# A nanobody against a Thorarchaeota Roadblock/LAMTOR2 domain protein

Target sequence: MESAIGRQWYQLYENNPKLQAFAVIKDSEVVWQTENWNLVDDASDLLKAQKSASSKVSAAGTKYKRVTSNEDSYVATASKEKGHLLMARINTNSWTIALAEASSVPELAMVDLMRTALILKSNVK

Starting nanobody (VHH): QVQLQESGGGLVQPGGSLRLSCAASGFALSNARMYWVRQAPEKGLEWVSTINRDGSKKYYKDSVKGRFTVSRDNAKNTLYLQMNSLKPEDAAQYYCATLEYTGLKVKLYRGQGTQVTVSS

Computed backbone of the complex, before any changes:
Amino acid sequence: MESAIGRQWYQLYENNPKLQAFAVIKDSEVVWQTENWNLVDDASDLLKAQKSASSKVSAAGTKYKRVTSNEDSYVATASKEKGHLLMARINTNSWTIALAEASSVPELAMVDLMRTALILKSNVK
Amino acid sequence: QVQLQESGGGLVQPGGSLRLSCAASGFALSNARMYWVRQAPEKGLEWVSTINRDGSKKYYKDSVKGRFTVSRDNAKNTLYLQMNSLKPEDAAQYYCATLEYTGLKVKLYRGQGTQVTVSS
Repeated sequence: MESAIGRQWYQLYENNPKLQAFAVIKDSEVVWQTENWNLVDDASDLLKAQKSASSKVSAAGTKYKRVTSNEDSYVATASKEKGHLLMARINTNSWTIALAEASSVPELAMVDLMRTALILKSNVK
Repeated sequence: QVQLQESGGGLVQPGGSLRLSCAASGFALSNARMYWVRQAPEKGLEWVSTINRDGSKKYYKDSVKGRFTVSRDNAKNTLYLQMNSLKPEDAAQYYCATLEYTGLKVKLYRGQGTQVTVSS
């Protein structure tokens, strides 16, 4: 599991270098996160925000306003160059989470993140 | 400044062995998860192996498991890939790589690579 997640983050970043941070959450717990982004205290609130389609959410000290969400995704944007928070479902209880820099087009970054989540389905239960 | 330099590639016959080296400078190898990746003509970049910071966990692509061994010598700041029982499908440019984080800035470091050619 951990090896597969680290490998997929490397591949994801290589294909989209505007991504700044990455994590996987399962059952409200961080399973894996990049060294520069600590979501341990945010994991439960992130999942609640996606489930409730919350208009806002905080992660690692930054506040984001929801742009769009559905059963399998959550996209939110912070003001003033603080970037985009992206969530894509892996399985019933597991999610990829990423931070994209402000210059990203969040819809395009989500395509990359959703592809990563699909690849991880066999490695994260 | 971080630099990675691969060496040890060459031409071998099927069933042969090669040992690749990756010399790191500008950072301590012991602080980084390291990757071996490869690229063959008309193929995308393919993951081969991962080793964690202290070498206690090593991971391999299924097609190389049992034939390749990744290792590190932190005193020499060098990463290795021992490749045994080489097959034509292993022919590729091999790179070592790592990601460095400074705040929300991410940098990918990858060397120039070393060529492995398997004659058949």

The target is a Roadblock/LAMTOR2 domain-containing protein from a Thorarchaeota archaeon. The site combines helical residues (E2, S3, G6, R7, W9, Y10, Y13, E14), strand residues (Q20, A21, W32, L99) and loop residues (L19, E35, N36, W37). The starting binder lays CDR3 across the target's aromatic W9, Y10 and Y13 and reaches Q20 and the loop around N36, while its framework meets target R7, Y10 and E14.

All structures and binding effects here are computed, and none has been measured. Residues are numbered sequentially along each chain, without an antibody numbering scheme. Each variant is built from and compared with the baseline, the best design up to that point.

## CDR3 and the target's aromatic helix

The first variant makes the binder replacements Y35H, V106A and K107R. In the baseline, Y35 rests on target Y10, V106 lies against target Y13 and Q20 with a backbone hydrogen bond to Y13, and K107 only grazes Y13. The variant scores far below the baseline. It has no reliable modelled pose, though smaller side chains at 35 and 106 plausibly cover the target's tyrosines less well.

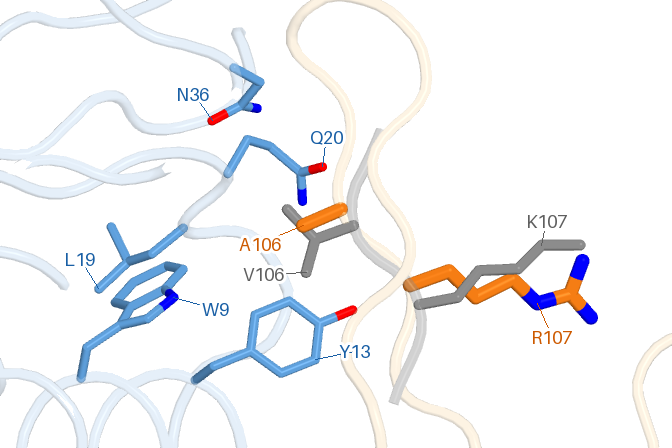
V106A and K107R near target W9, Y13, Q20 and N36, with old side chains in gray, new ones in orange and target residues in blue. Dashes in these pictures mark polar contacts in a single prediction; the text counts only contacts that most of the models share.

L99F, Y101F and V106L come next. Binder L99 contacts target W9, Y10 and Y13, Y101 hydrogen-bonds to target W9 and lies along T34, E35 and N36, and V106 meets target Y13 and Q20. The combination is predicted to weaken binding. Its placement is uncertain, and since all the new side chains are hydrophobic, shape may be the difficulty.

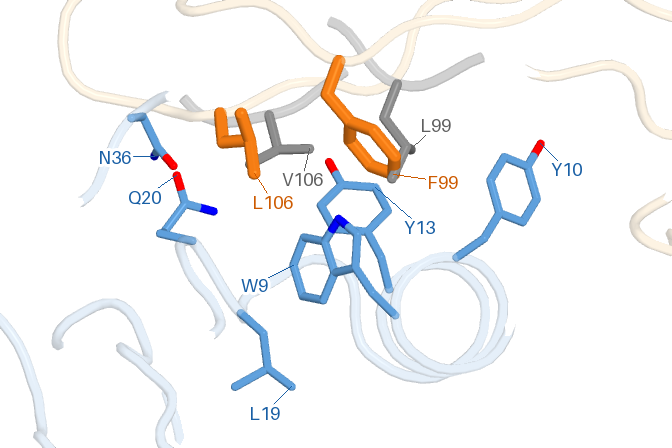
V106L and L99F with target W9, Y10, Y13 and Q20.

Another variant pairs R33E with Y101F. Binder R33 brushes target E2, G6 and W32, while Y101 spans target W9 and the N36 loop. The pair scores far below the baseline. No dependable pose emerges, so the effects of reversing a charge and removing a hydroxyl cannot be separated.

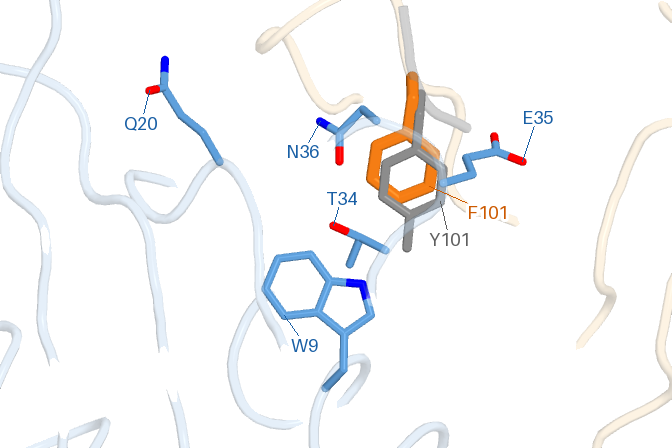
Y101F beside target W9, T34, E35 and N36.

## The CDR3 tip and the surface around target Q20

Y101E, L104T and V106Y alter the binder's ring beside target N36, its leucine against target Q20 and L99, and its valine on target Y13. Predicted binding weakens sharply. The new contacts are unresolved, but a likely cost is the exchange of packing surface for polar groups at 101 and 104, perhaps with crowding at 106.

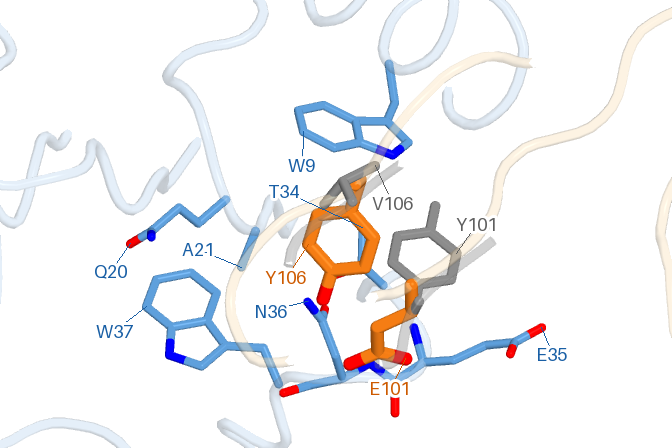
V106Y and Y101E, laid onto the earlier design's pose, near target W9, Q20, E35 and N36.

In the variant with N52S and V106I, the replaced asparagine has no consistent target partner, and the replaced valine touches target Y13 and Q20. It scores about level with the baseline and is not carried forward. I106 keeps those contacts, including the backbone hydrogen bond, and also reaches target W9. There seems to be room for the extra carbon, with no evident gain in this pairing.

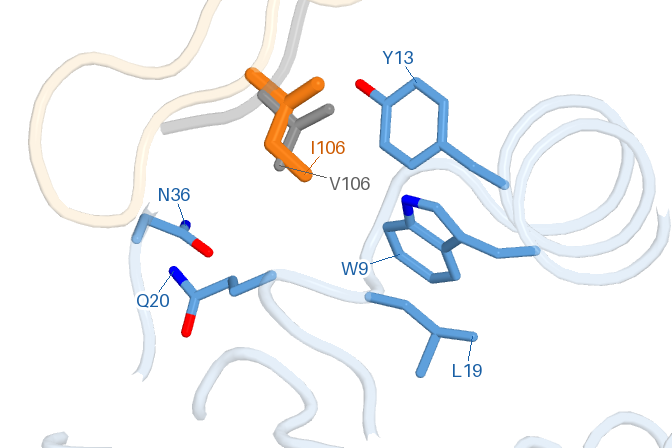
V106I among target W9, Y13, L19 and Q20.

L104S and V106Y replace binder residues that both lean on target Q20, with L104 also touching target L99 and V106 target Y13. The result falls far below the baseline. With no trustworthy pose, one can only infer that serine offers too little nonpolar surface, tyrosine too much bulk, or both.

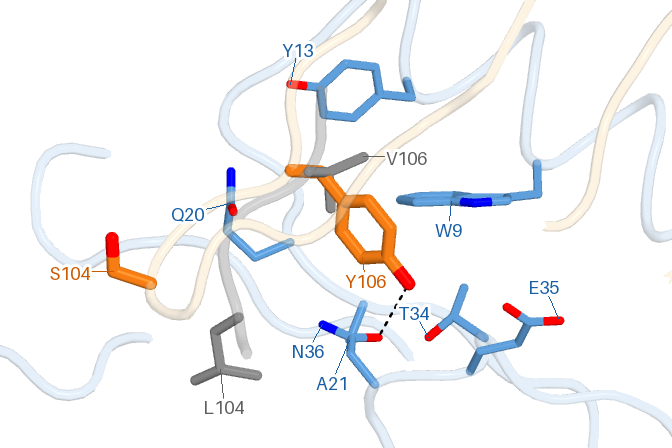
V106Y and L104S with target W9, Y13, Q20 and N36.

## The CDR3 flanks and tip, from target E14 to N36

L99M, Y101F and L108K are made together. Binder L99 covers the target's aromatic cluster, Y101 bonds to target W9, and L108 sits against target Y10, Y13 and E14. The set is predicted to weaken binding. The complex cannot be modelled with confidence, and contacts do not reveal which replacement is responsible.

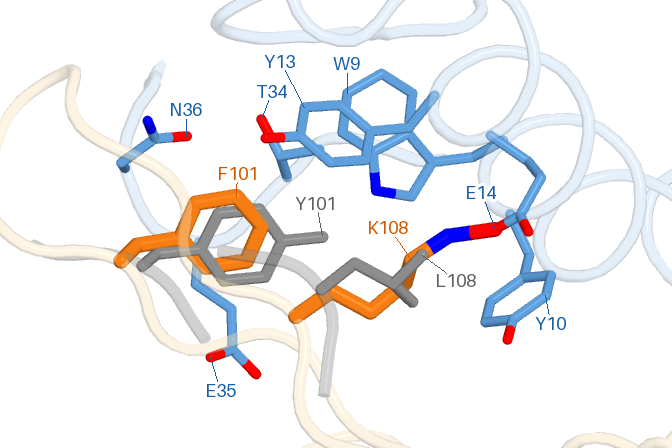
Y101F and L108K with target W9, Y10, Y13, E14 and N36.

Y101W, L104A and V106W change the binder side chains facing the target's N36 loop, L99 and Y13, respectively. This variant scores far below the baseline, and its pose is unsettled. The tryptophans may be too large for the space, while alanine gives up most of leucine's packing surface.

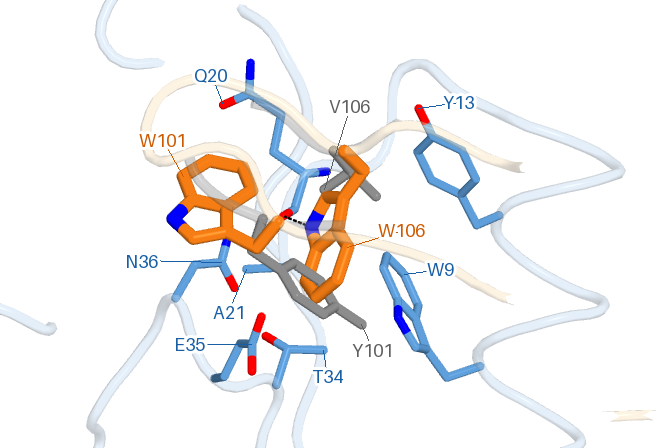
V106W and Y101W near target W9, Y13, Q20 and N36.

L99K and L108F replace the binder leucines that share target Y10 and Y13. Binding is predicted to weaken greatly. No firm geometry is available, but burying a lysine's charge in the aromatic cluster could be costly, and the rigid ring at 108 may also fit poorly.

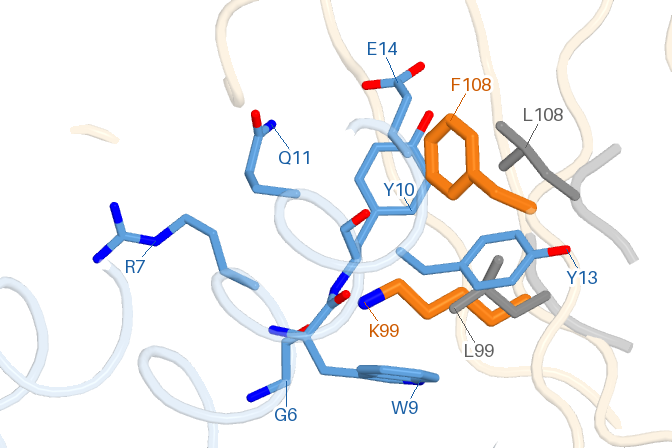
L99K and L108F, laid onto the earlier design's pose, against target W9, Y10, Y13 and E14.

R33E, V106I and L108K are combined next. Binder R33 skims target E2, G6 and W32, V106 meets target Y13 and Q20, and L108 touches target Y10, Y13 and E14. The variant scores above the baseline, and all three replacements are carried forward. K108 forms a salt bridge with target E14, I106 reaches target W9, and E33 has no steady partner. Elsewhere, binder R53 gains a salt bridge with target E35. Better pairing with these acidic residues is a plausible reason, although each replacement also appears in an earlier variant that brings no gain, so none earns the credit alone.

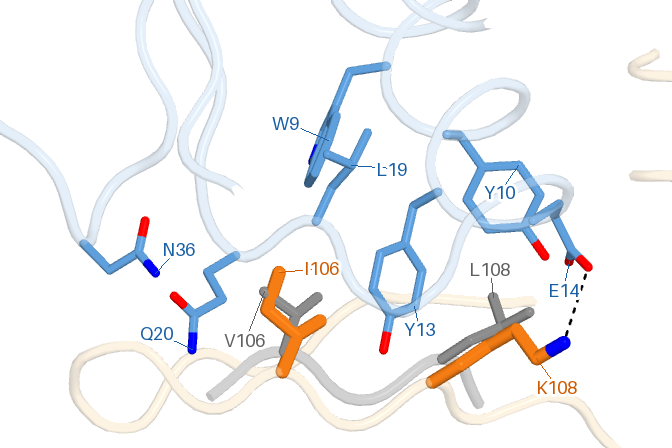
V106I and L108K with target W9, Y13, E14 and Q20.

## Binder position 101 and the target's E35–N36 loop

A28S and Y101F are made on the new baseline. Binder A28 has no lasting target contact, while Y101 still hydrogen-bonds to target W9 and lines T34, E35 and N36. The pair is predicted to weaken binding. S28 finds no partner, and F101 touches the same residues without the hydrogen bond. The missing hydroxyl is the visible difference, but it cannot be assumed to be the cause, because position 28 changes too.

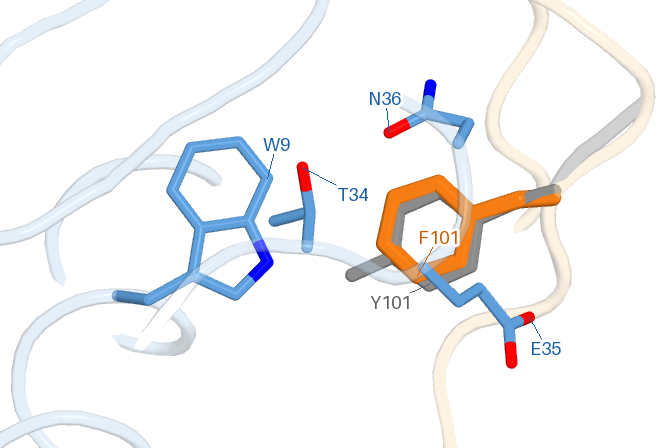
Y101F with target W9, T34, E35 and N36.

Y59A, Y101L and K108I replace the binder's tyrosine on target S3, its tyrosine along the N36 loop, and its lysine paired with target E14. The variant lands far below the baseline. Its pose is unclear, but isoleucine cannot form the salt bridge, and removing both rings probably costs packing.

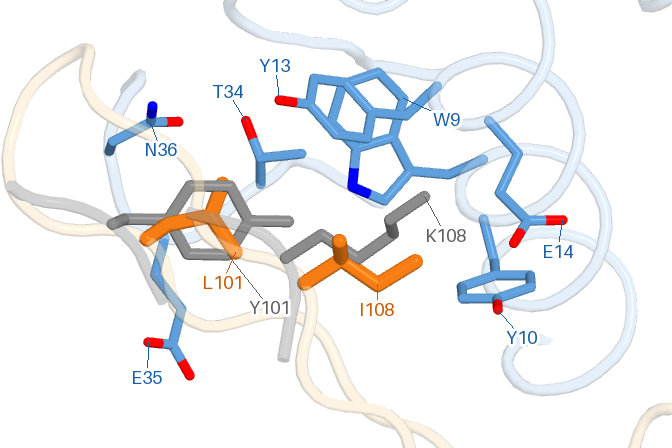
Y101L and K108I near target W9, Y13, E14 and N36.

With Y101N and L104S, the residues changed are those touching target W9 and the N36 loop, and target Q20 and L99, respectively. A large weakening of binding is predicted. The binder cannot be placed reliably, possibly because short polar side chains leave both patches poorly covered.

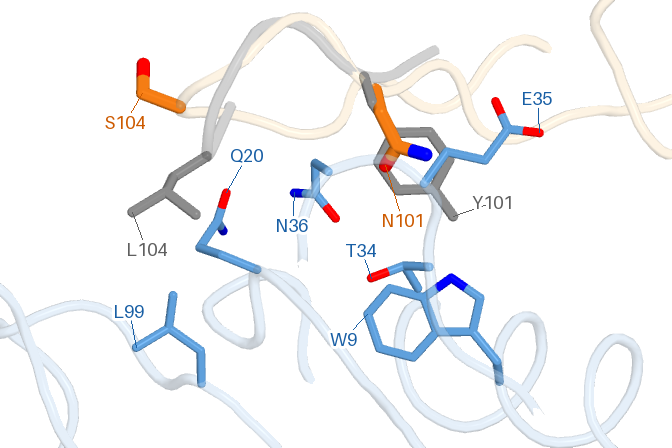
Y101N and L104S with target W9, Q20, N36 and L99.

Y59S, Y101H and L104N alter those same contacts, along with the one to target S3. This variant also scores far below the baseline and lacks a credible pose. Histidine keeps a ring at 101, but the set as a whole is more polar and probably packs less well.

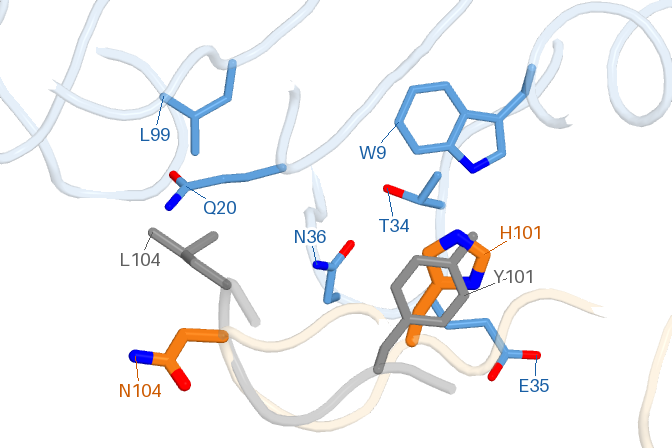
Y101H and L104N beside target W9, Q20, N36 and L99.

M34S is then paired with Y101F. Binder M34 has no consistent contact with the target, and Y101 joins target W9 to the N36 loop. The variant is predicted to strengthen binding greatly and becomes the baseline. S34 has no steady partner either, and F101 now rests only on target N36. Around them, binder E33 gains a hydrogen bond to target W9, N52 gains one to target E35, and W47 reaches target Y10. Binder A97 and L99 leave Y10, and I106 loses its backbone bond to target Y13.

Position 34 usually points into a nanobody's core, so serine may let CDR1 shift, with E33 taking over the bond to W9. The contrast with the A28S pairing suggests that M34S matters, but it is never tested alone.

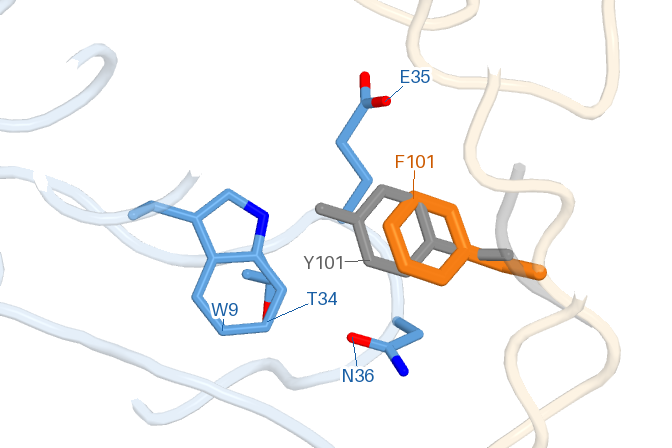
Y101F next to target W9, T34, E35 and N36.

## The CDR3 turn at target N36

G103N and I106L replace a binder glycine whose backbone hydrogen-bonds to target N36 and an isoleucine lying against target W9, Y13 and Q20. The variant scores far below the baseline. N103 has no stable contact, and binder L104 loses its packing against target Q20 and L99. L106 keeps its neighbours and adds a backbone bond to Q20, while binder F101 reaches target E35 and binder K105 forms a salt bridge with target E101. These gains apparently fail to offset a disturbed turn that may depend on glycine's flexibility.

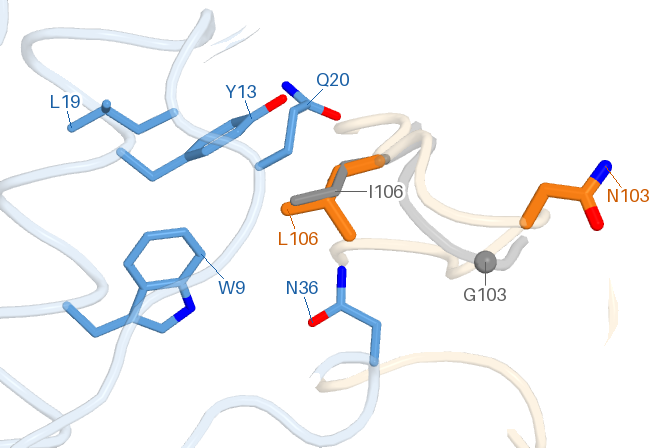
I106L and G103N with target W9, Y13, Q20 and N36.

L99M and G103S change the binder leucine touching target W9 and Y13 and the glycine bonded to target N36. Modelled binding weakens substantially. M99 keeps the leucine's partners and adds target Y10, but S103 loses N36, binder E33 loses its bond to target W9, and L104 no longer lies against target Q20. A side chain at 103 again seems to disturb the turn, although methionine may contribute.

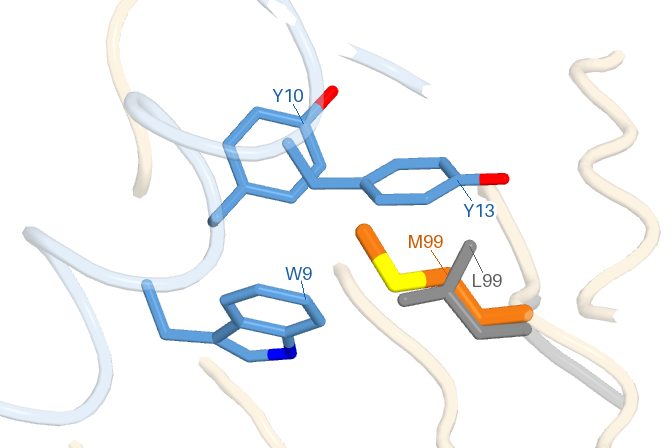
L99M against target W9, Y10 and Y13.

## The whole interface

The best design overall carries R33E, M34S, Y101F, V106I and L108K. It scores far above the starting nanobody, and its interface is predicted with confidence.

Final sequence: QVQLQESGGGLVQPGGSLRLSCAASGFALSNAESYWVRQAPEKGLEWVSTINRDGSKKYYKDSVKGRFTVSRDNAKNTLYLQMNSLKPEDAAQYYCATLEFTGLKIKKYRGQGTQVTVSS

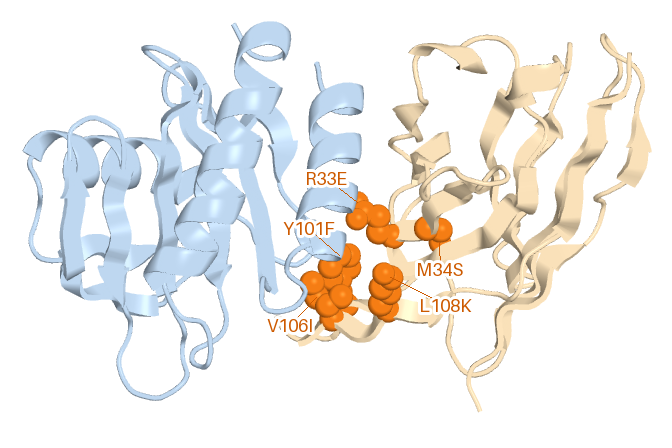
The final complex, with the target in pale blue, the binder in pale orange and the side chains that differ from the start as orange spheres.

The predictions favor a binder that covers the target's aromatic helix and neighbouring strands with medium-sized aliphatic side chains. Binder L99 lies on target W9 and Y13, I106 on target W9, Y13 and Q20, and L104 on target Q20 and L99. Valine appears comparable at 106 in the starting design. Binder Y35, V37 and W47 cover target Y10, though their individual contributions are untested.

At target N36, the predictions favor glycine at binder position 103 and a six-membered aromatic ring at 101. Phenylalanine comes out ahead only alongside M34S, in a design where binder E33 hydrogen-bonds to target W9. Around the edge, the favored design meets acidic residues with positive ones: K108 pairs with target E14, R53 with target E35, and K57 with target E2.

The changes to avoid, on these predictions, are a side chain at 103, small or polar residues at 104, bulky rings at 106, departures from leucine at 99, and the tested alternatives to tyrosine or phenylalanine at 101. Every variant carries several replacements, so these preferences are inferred from combinations, and the same replacement can fare differently with different partners.